# Fitting a minibinder to an AB hydrolase-1 domain

This site on an AB hydrolase-1 domain-containing protein from Actinomycetes posed a mixed chemical problem. A binder had to satisfy the backbone hydrogen bonds of a strand, cover greasy helical surfaces and accommodate nearby acidic side chains. All structures and binding outcomes here were predictions from modelled interfaces, not measurements.

Target sequence: MIDPIVTVIEENDLRDVTLIGHSWGGYVITGAAPRIAERLHRLVYWSAFVPAVGRSLMDEVPPHYRELFEELVAQSGDNSVMLPLEVWKAAFMQDADESVQTMIHSLLVSQPMQYFTTLVDSVMPTKIGIDVSYLLGAEDIGLPEGEYGWPRFAERLGVEPVPVPGSHESLFTRPDELADAFARA

Starting 93-residue minibinder: RSDDDDEEEVLRLLLRFILALLRRGDEFGNAVIFYRVRMDDDMMERFREAVRDLLRAFREENGSDDEIFIYYEKDDSGDFAIVIVFRRRDRRR

Modelled complex:
């Protein structure tokens, strides 16, 4: 996943790049950044995880999500995880009509459990002089508020989260507002 | 609703976001957006063609030289990630 981003940026000789990652894409952009740091203007984490050395994604979610993921893996037959439709509708895309919620969910990919359990060794981008922004869906409750909420990732970067109208999936539900946020990031 | 109808609606929603980026091209520079959506090869090619058509129409109406490219990569599970590349042509050095 990291190599395609580096390849695209290098092969097209892109410079002054704003590199944006959503959700799990926070791991991808963080891993790619050291290899292309001189080409970057900014990393933008949009409702995204921010990796910390020695932690996995399973360490970043509340216990009931860990239990859910373990059950889903056990049921999957191929060691993968997919968010249940009802979790998707209630917490990830609640600002869309049910038909849109169901339609987009049918295109979600199962994630290998390895993506959830791998310990991170990525360099924090602010430690190597890369500017960062954190955009957070104002209605995003994909991680419950409190100890395990999205805002702690902005805190990990040393920045304040910038609210964007909508849910975790505002690309589909609030595209104009999201594009504004990207332009101002 | 058939699978083909759902795919076309998803593409339409993605194109709405692409258009929102194009309309704001003067407000930001080069951008690379990583976003995961499952598409088979046929759906991805239809998306890339639709983006090219949208970009051509936008350029004709607005005189923009901005570019959007869509790349994708299959991982070992056969899943796709979409990489949307927005290149602003009028950037100064």
């Amino acid at each position: 996943m990291i190599d395609p981003i580096v390849t695209v940026i290098e092969e097209n000789d892109l410079r002054d790049v704003t590199l944006i990652g959503h959700s799990w894409g926070g791991y991808v952009i963080t891993g790619a950044a050291p290899r292309i740091a001189e080409r970057l203007h900014r990393l933008v984490y949009w409702s995204a995880f921010v990796p910390a050395v020695g932690r996995s994604l399973m360490d970043e979610v509340p216990p009931h999500y860990r239990e859910l993921f373990e059950e889903l893996v056990a049921q999957s037959g191929d060691n993968s995880v997919m968010l249940p439709l009802e979790v998707w509708k209630a917490a990830f895309m609640q600002d869309a009509d049910e038909s849109v919620q169901t339609m987009i969910h049918s295109l979600l990919v199962s994630q290998p459990m390895q993506y959830f359990t791998t310990l991170v060794d990525s360099v924090m981008p602010t430690k190597i002089g890369i500017d960062v922004s954190y955009l957070l869906g104002a209605e995003d409750i994909g991680l419950p508020e409190g100890e395990y909420g999205w805002p702690r990732f902005a805190e990990r970067l040393g920045v304040e989260p910038v609210p964007v109208p909508g849910s975790h999936e505002s690309l589909f539900t609030r595209p104009d507002e999201l594009a504004d946020a990207f332009a101002r990031a | 609703r058939s699978d083909d109808d759902d795919e076309e609606e998803v593409l339409r929603l993605l194109l709405r976001f692409i258009l929102a980026l194009l309309r704001r091209g003067d407000e930001f520079g080069n951008a690379v957006i990583f976003y995961r959506v499952r598409m088979d090869d046929d759906m991805m090619e239809r998306f890339r063609e639709a983006v090219r058509d949208l970009l051509r129409a936008f350029r004709e109406e607005n005189g923009s030289d901005d570019e959007i490219f869509i790349y994708y990569e299959k991982d070992d599970s056969g899943d796709f990630a979409i990489v949307i590349v927005f290149r602003r042509r009028d950037r100064r050095r």

Each round mutated the reference, meaning the best design so far, and only mutations from an improved design were carried forward. Mutated positions always belong to the binder.

## Helix 1 and the loops

Round 1 changed R to K at position 1 and N to S at position 30. R1 had grazed target M103, while N30 touched target V17 and hydrogen-bonded to the backbones of R15 and T18. The modelled interaction got weaker. K1 had no lasting contact, and S30 lost the R15 bond, probably because serine was too short.

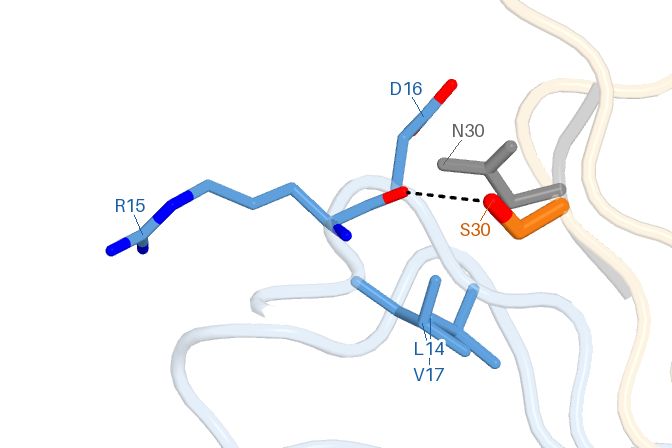
N to S at position 30 beside target R15, D16 and V17, with the old side chain gray, the new one orange and the target blue. Dashes in these pictures mark polar contacts in a single prediction; the text goes by what most predictions agree on, which may be fewer bonds.

Round 2 tried E to I at position 9 and L to F at position 21, which had rested on target M103 and A179, respectively. The calculation was indifferent. F21 added target F182 and A183, but I9 left M103 and binder R24 lost its salt bridge to target D176, so gains and losses may have cancelled.

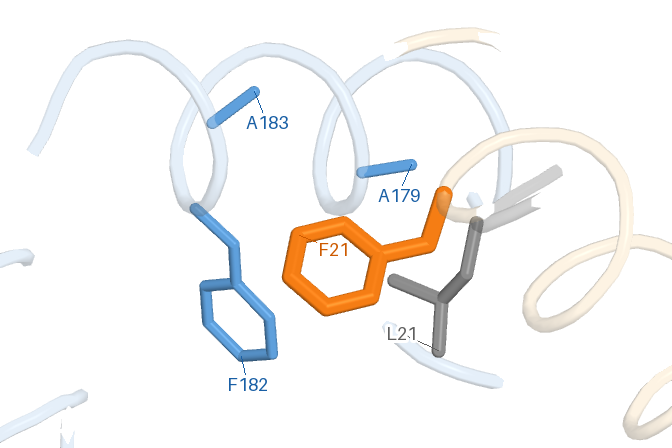
L to F at position 21, with target A179, F182 and A183.

Round 3 made D to P at position 75 and D to E at position 79. D75 had brushed target M1 and Y115, and D79 lay against V109. The modelled interaction held level. P75 made no stable contact, while E79 reached target M1 and hydrogen-bonded to Y115, apparently an even trade.

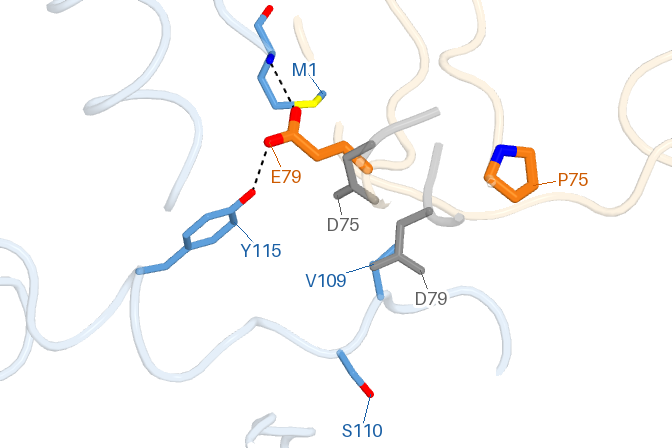
D to E at position 79 and D to P at position 75, with target M1, V109 and Y115.

Round 4 introduced V to I at position 10 and F to L at position 28. V10 had touched target M103, I104 and L107, and F28 had touched A183. The modelled interaction got stronger, and this became the reference. I10 kept M103 and L107, while L28 shifted onto target F182. Better hydrophobic fit was a plausible cause, though neither mutation was tested alone.

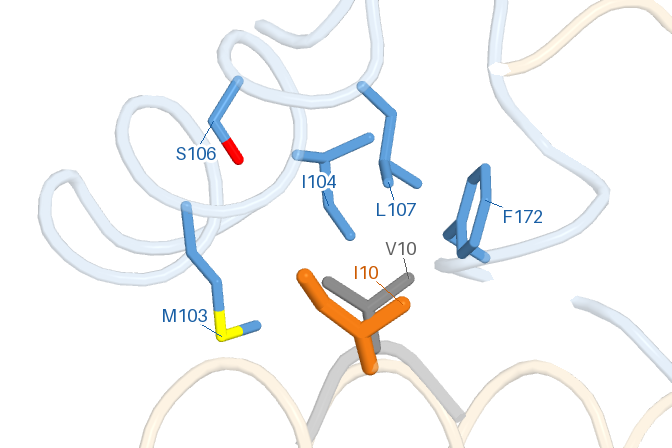
V to I at position 10, with target M103, I104 and L107.

## Strand 1 and the neighbouring helix

Round 5 combined I to V at position 33, Y to Q at position 35 and I to L at position 70. I33 had met target I20 and F182; Y35 had met H22, L171 and F172 and hydrogen-bonded to E169; I70 had no regular partner. The prediction hardly moved. V33 lost F182, Q35 only skimmed H22 and L171, and L70 stayed off the target. The contacts did not explain this tolerance.

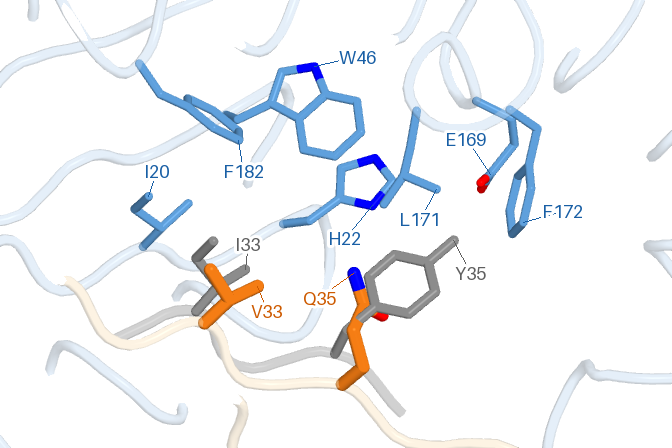
Y to Q at position 35 and I to V at position 33, with target I20, H22, E169 and F182.

Round 6 made L to Y at position 21, V to L at position 32 and M to L at position 39. L21 had touched target A179, V32 sat against I9, V17 and L19, and M39 grazed L107. The calculation disfavored the set. Y21 added target F182 as binder L28 lost it, and L39 changed little. L32 kept its backbone pairing but exchanged target V17 for I5 and V8. The larger side chains may have crowded the interface.

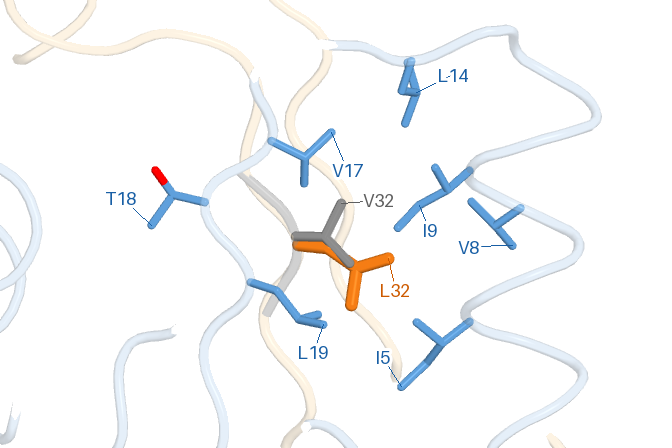
V to L at position 32, with target I5, V8, I9, V17 and L19.

Round 7 changed L to M at position 14, which had contacted target F172, and F to R at position 17, which had covered L171, P175, L178, A179 and F182. The modelled interaction weakened. M14 scarcely reached F172, and R17 touched only L171, F172 and P175. A charged group probably suited this nonpolar patch poorly.

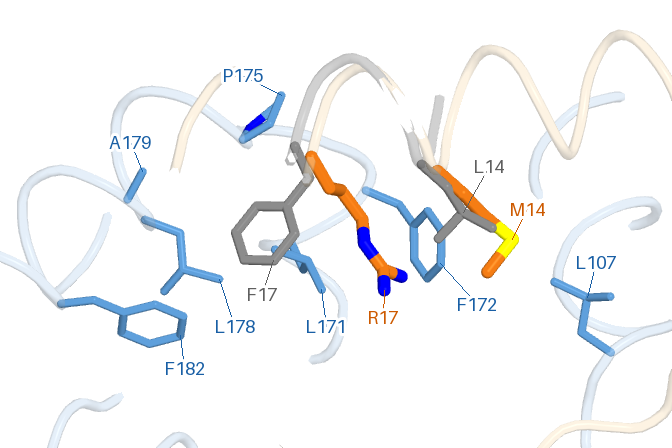
F to R at position 17 and L to M at position 14, with target L171, F172, P175 and F182.

Round 8 tried R to N at position 24, A to P at position 31 and L to V at position 55. R24 had formed salt bridges with target D176 and D180, A31 had brushed V17 and T18, and L55 had no lasting contact. The modelled interaction got much weaker. N24 touched only target A183, P31 grazed T18 and I20, and V55 stayed uninvolved. Besides the lost bridges, proline may have strained the start of the strand.

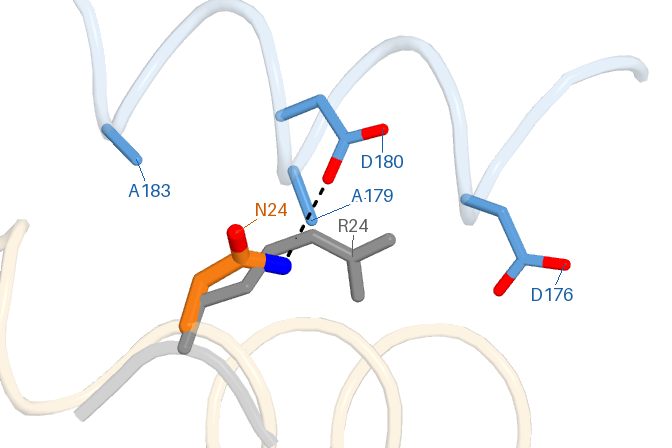
R to N at position 24, with target D176, A179, D180 and A183.

Round 9 brought D to E at position 6, L to P at position 28 and A to N at position 31. D6 had touched target M103, L28 had touched F182, and A31 had skimmed V17 and T18. This was disfavored by the calculation. E6 kept M103 and N31 brushed T18, but P28 left F182 and merely grazed target D16. Proline plausibly disturbed the helix end.

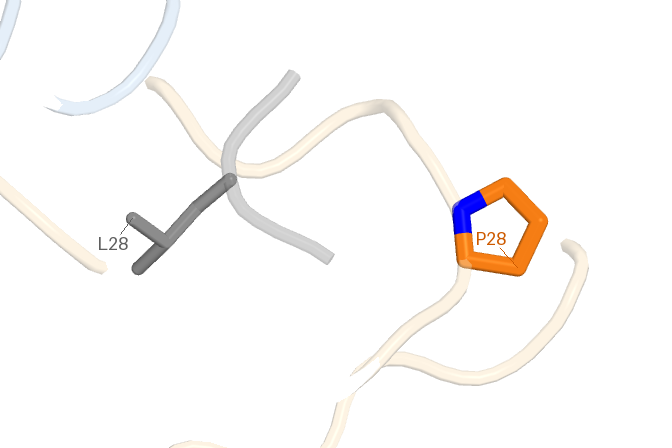
L to P at position 28, with the old binder laid onto the new pose and no target residue near enough to draw.

## The flanks of the site

Round 10 made L to F at position 13, R to Q at position 38 and E to M at position 73, whose target partners had been F172, L107 and P4, respectively. The modelled interaction was essentially unchanged. Those contacts survived, and F13 added target V100 and M103. Position 38 hydrogen-bonded through its backbone, which may explain its tolerance.

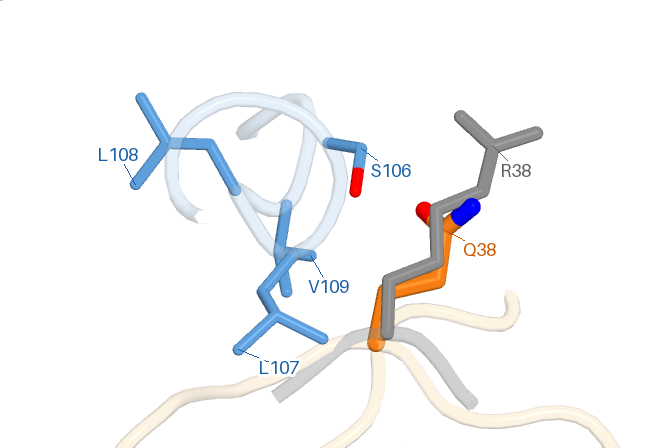
R to Q at position 38, with target S106, L107, L108 and V109.

Round 11 changed F to Y at position 69, which had leaned on target V8, and D to S at position 79, which had touched V109. The calculation showed no clear preference. Y69 only brushed target N12 and S79 retained V109, suggesting that neither original side chain was essential.

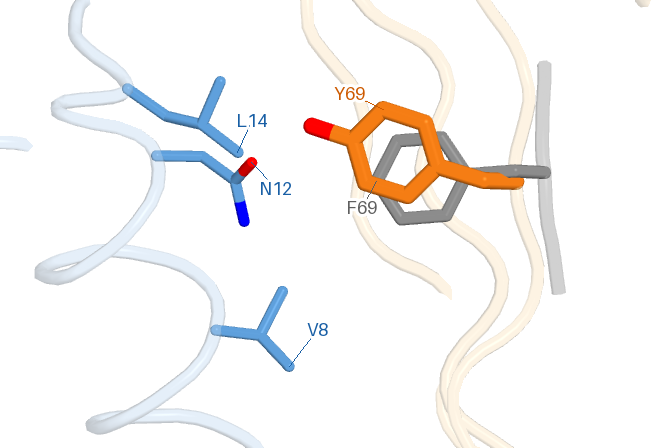
F to Y at position 69, with target V8, N12 and L14.

## The target's C-terminal helix and paired strand

Round 12 paired L to S at position 21 with R to I at position 24. L21 had covered target A179, and R24 had bridged to D176 and D180. The calculation strongly disfavored the pair. S21 hardly reached A179, while I24 lay on A179 and A183 without salt bridges. Losing nonpolar cover and charge pairing together was a likely cause.

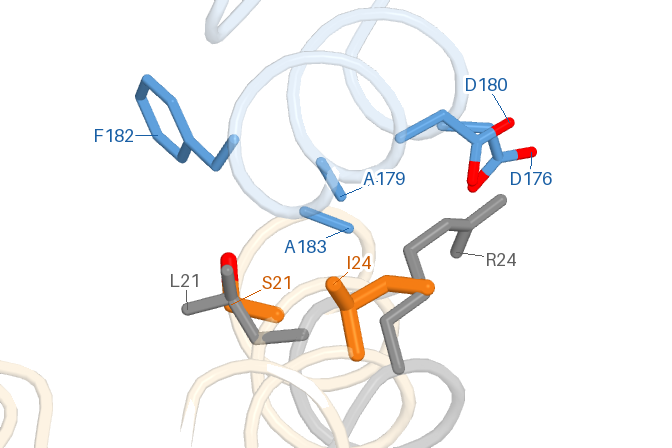
R to I at position 24 and L to S at position 21, with target D176, A179, D180 and A183.

Round 13 repeated I to V at position 33 and Y to Q at position 35, leaving position 70 alone. I33 had contacted target I20 and F182, and Y35 had contacted H22, E169, L171 and F172. The modelled interaction stayed about the same. V33 kept only I20 and Q35 made glancing contacts, but binder L21 picked up target F182, perhaps compensating.

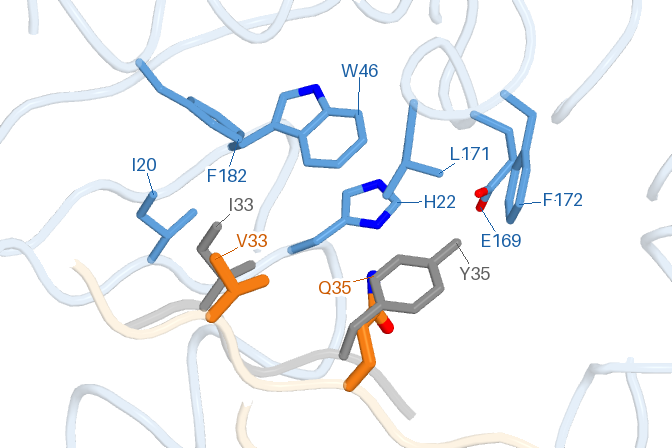
Y to Q at position 35 and I to V at position 33, with target I20, H22, L171 and F182.

Round 14 tried F to L at position 34 and E to M at position 73. F34 had sat against target I5, G25 and V28, and E73 against P4. The computed result was a near tie. L34 kept only V28 and the backbone bond to target I20, while M73 added V8. The preserved strand pairing may have mattered more than the ring.

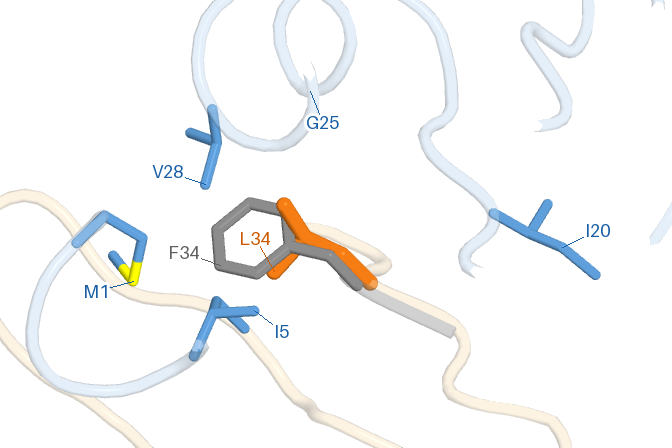
F to L at position 34, with target I5, I20, G25 and V28.

Round 15 introduced A to E at position 20, which had touched target D176, and I to R at position 33, which had touched I20 and F182. The modelled interaction became far weaker. E20 lay against target P175 and D176, binder R24 lost its D176 bridge, and R33 lost F182. Repulsion between acids, a charge in a greasy spot, or both could have been responsible.

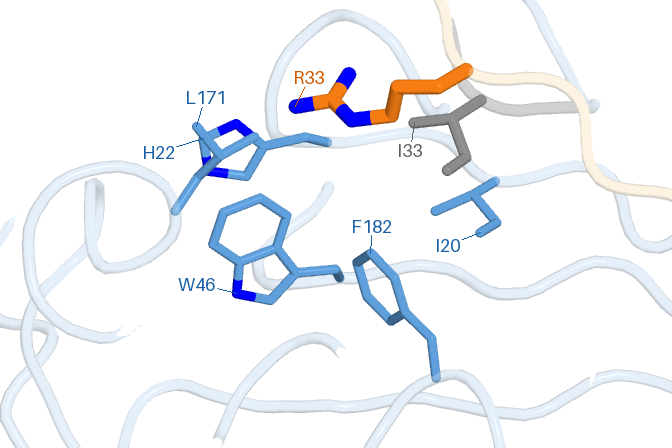
I to R at position 33, with target I20, W46, L171 and F182.

Round 16 combined R to N at position 24 with Y to Q at position 35. R24 had paired with target D176 and D180, while Y35 had engaged H22, E169, L171 and F172. The calculation registered little change. N24 touched target A179 and A183, and Q35 made only faint contacts. The bridges were thus dispensable here, which pointed toward the accompanying mutations in round 8, especially the proline, and toward serine or isoleucine in round 12.

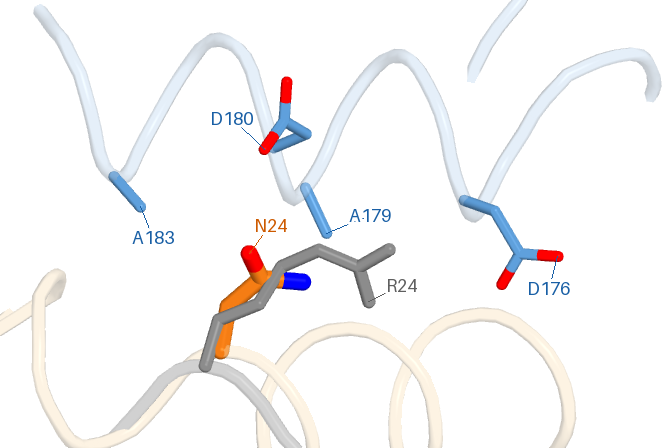
R to N at position 24, with target D176, A179, D180 and A183.

Round 17 made E to R at position 27, F to Y at position 34 and D to N at position 79. E27 had touched target A183, F34 had met I5, G25 and V28, and D79 had met V109. The modelled interaction got stronger, making this the reference. R27 formed a salt bridge with target D180, despite the like charge of target R184 nearby. Y34 kept the old ring's contacts, and N79 came off the target. The new charge pair was a plausible contributor, but no variant isolated it.

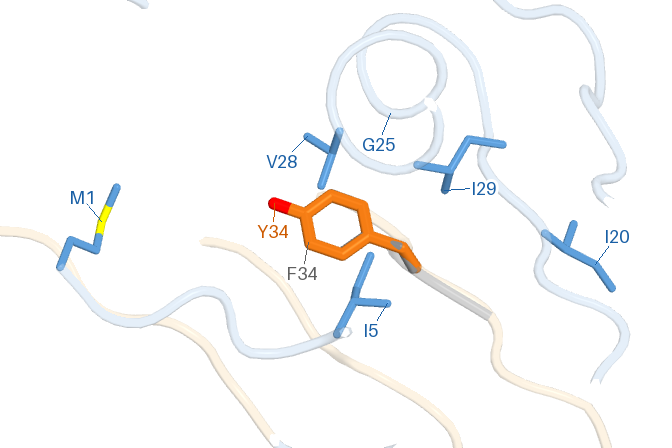
F to Y at position 34, with target I5, I20, G25 and V28.

## The whole interface

The best design came from round 17, and its modelled interaction was much stronger than the start's, with a confidently predicted interface. It carried V to I at position 10, E to R at position 27, F to L at position 28, F to Y at position 34 and D to N at position 79.

Final sequence: RSDDDDEEEILRLLLRFILALLRRGDRLGNAVIYYRVRMDDDMMERFREAVRDLLRAFREENGSDDEIFIYYEKDDSGNFAIVIVFRRRDRRR

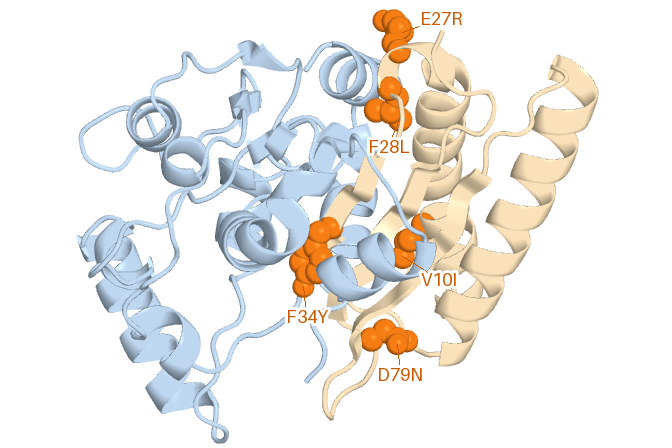
The final complex, with the target pale blue, the binder pale orange and side chains that differ from the start as orange spheres.

The predictions favored a binder that paired its backbone with target T18 and I20 through positions 30, 32 and 34. Along that stretch, the best designs had asparagine at 30, compact valine at 32, an aliphatic residue at 33 and an aromatic at 34, although leucine was tolerated there. On helix 1, they had nonpolar side chains at 10, 14, 17, 21 and 28, covering target M103, L107, F172, A179 and F182. Binder arginines at 24 and 27 complemented target D176 and D180, though R24 was replaceable. Binder positions 35, 38, 73 and 79 were permissive.

The disfavored designs all carried several mutations, so their warnings were tentative: avoid proline at 28 or 31, arginine at 17 or 33, an acid at 20, extra bulk at 32, and serine at 21 or 30.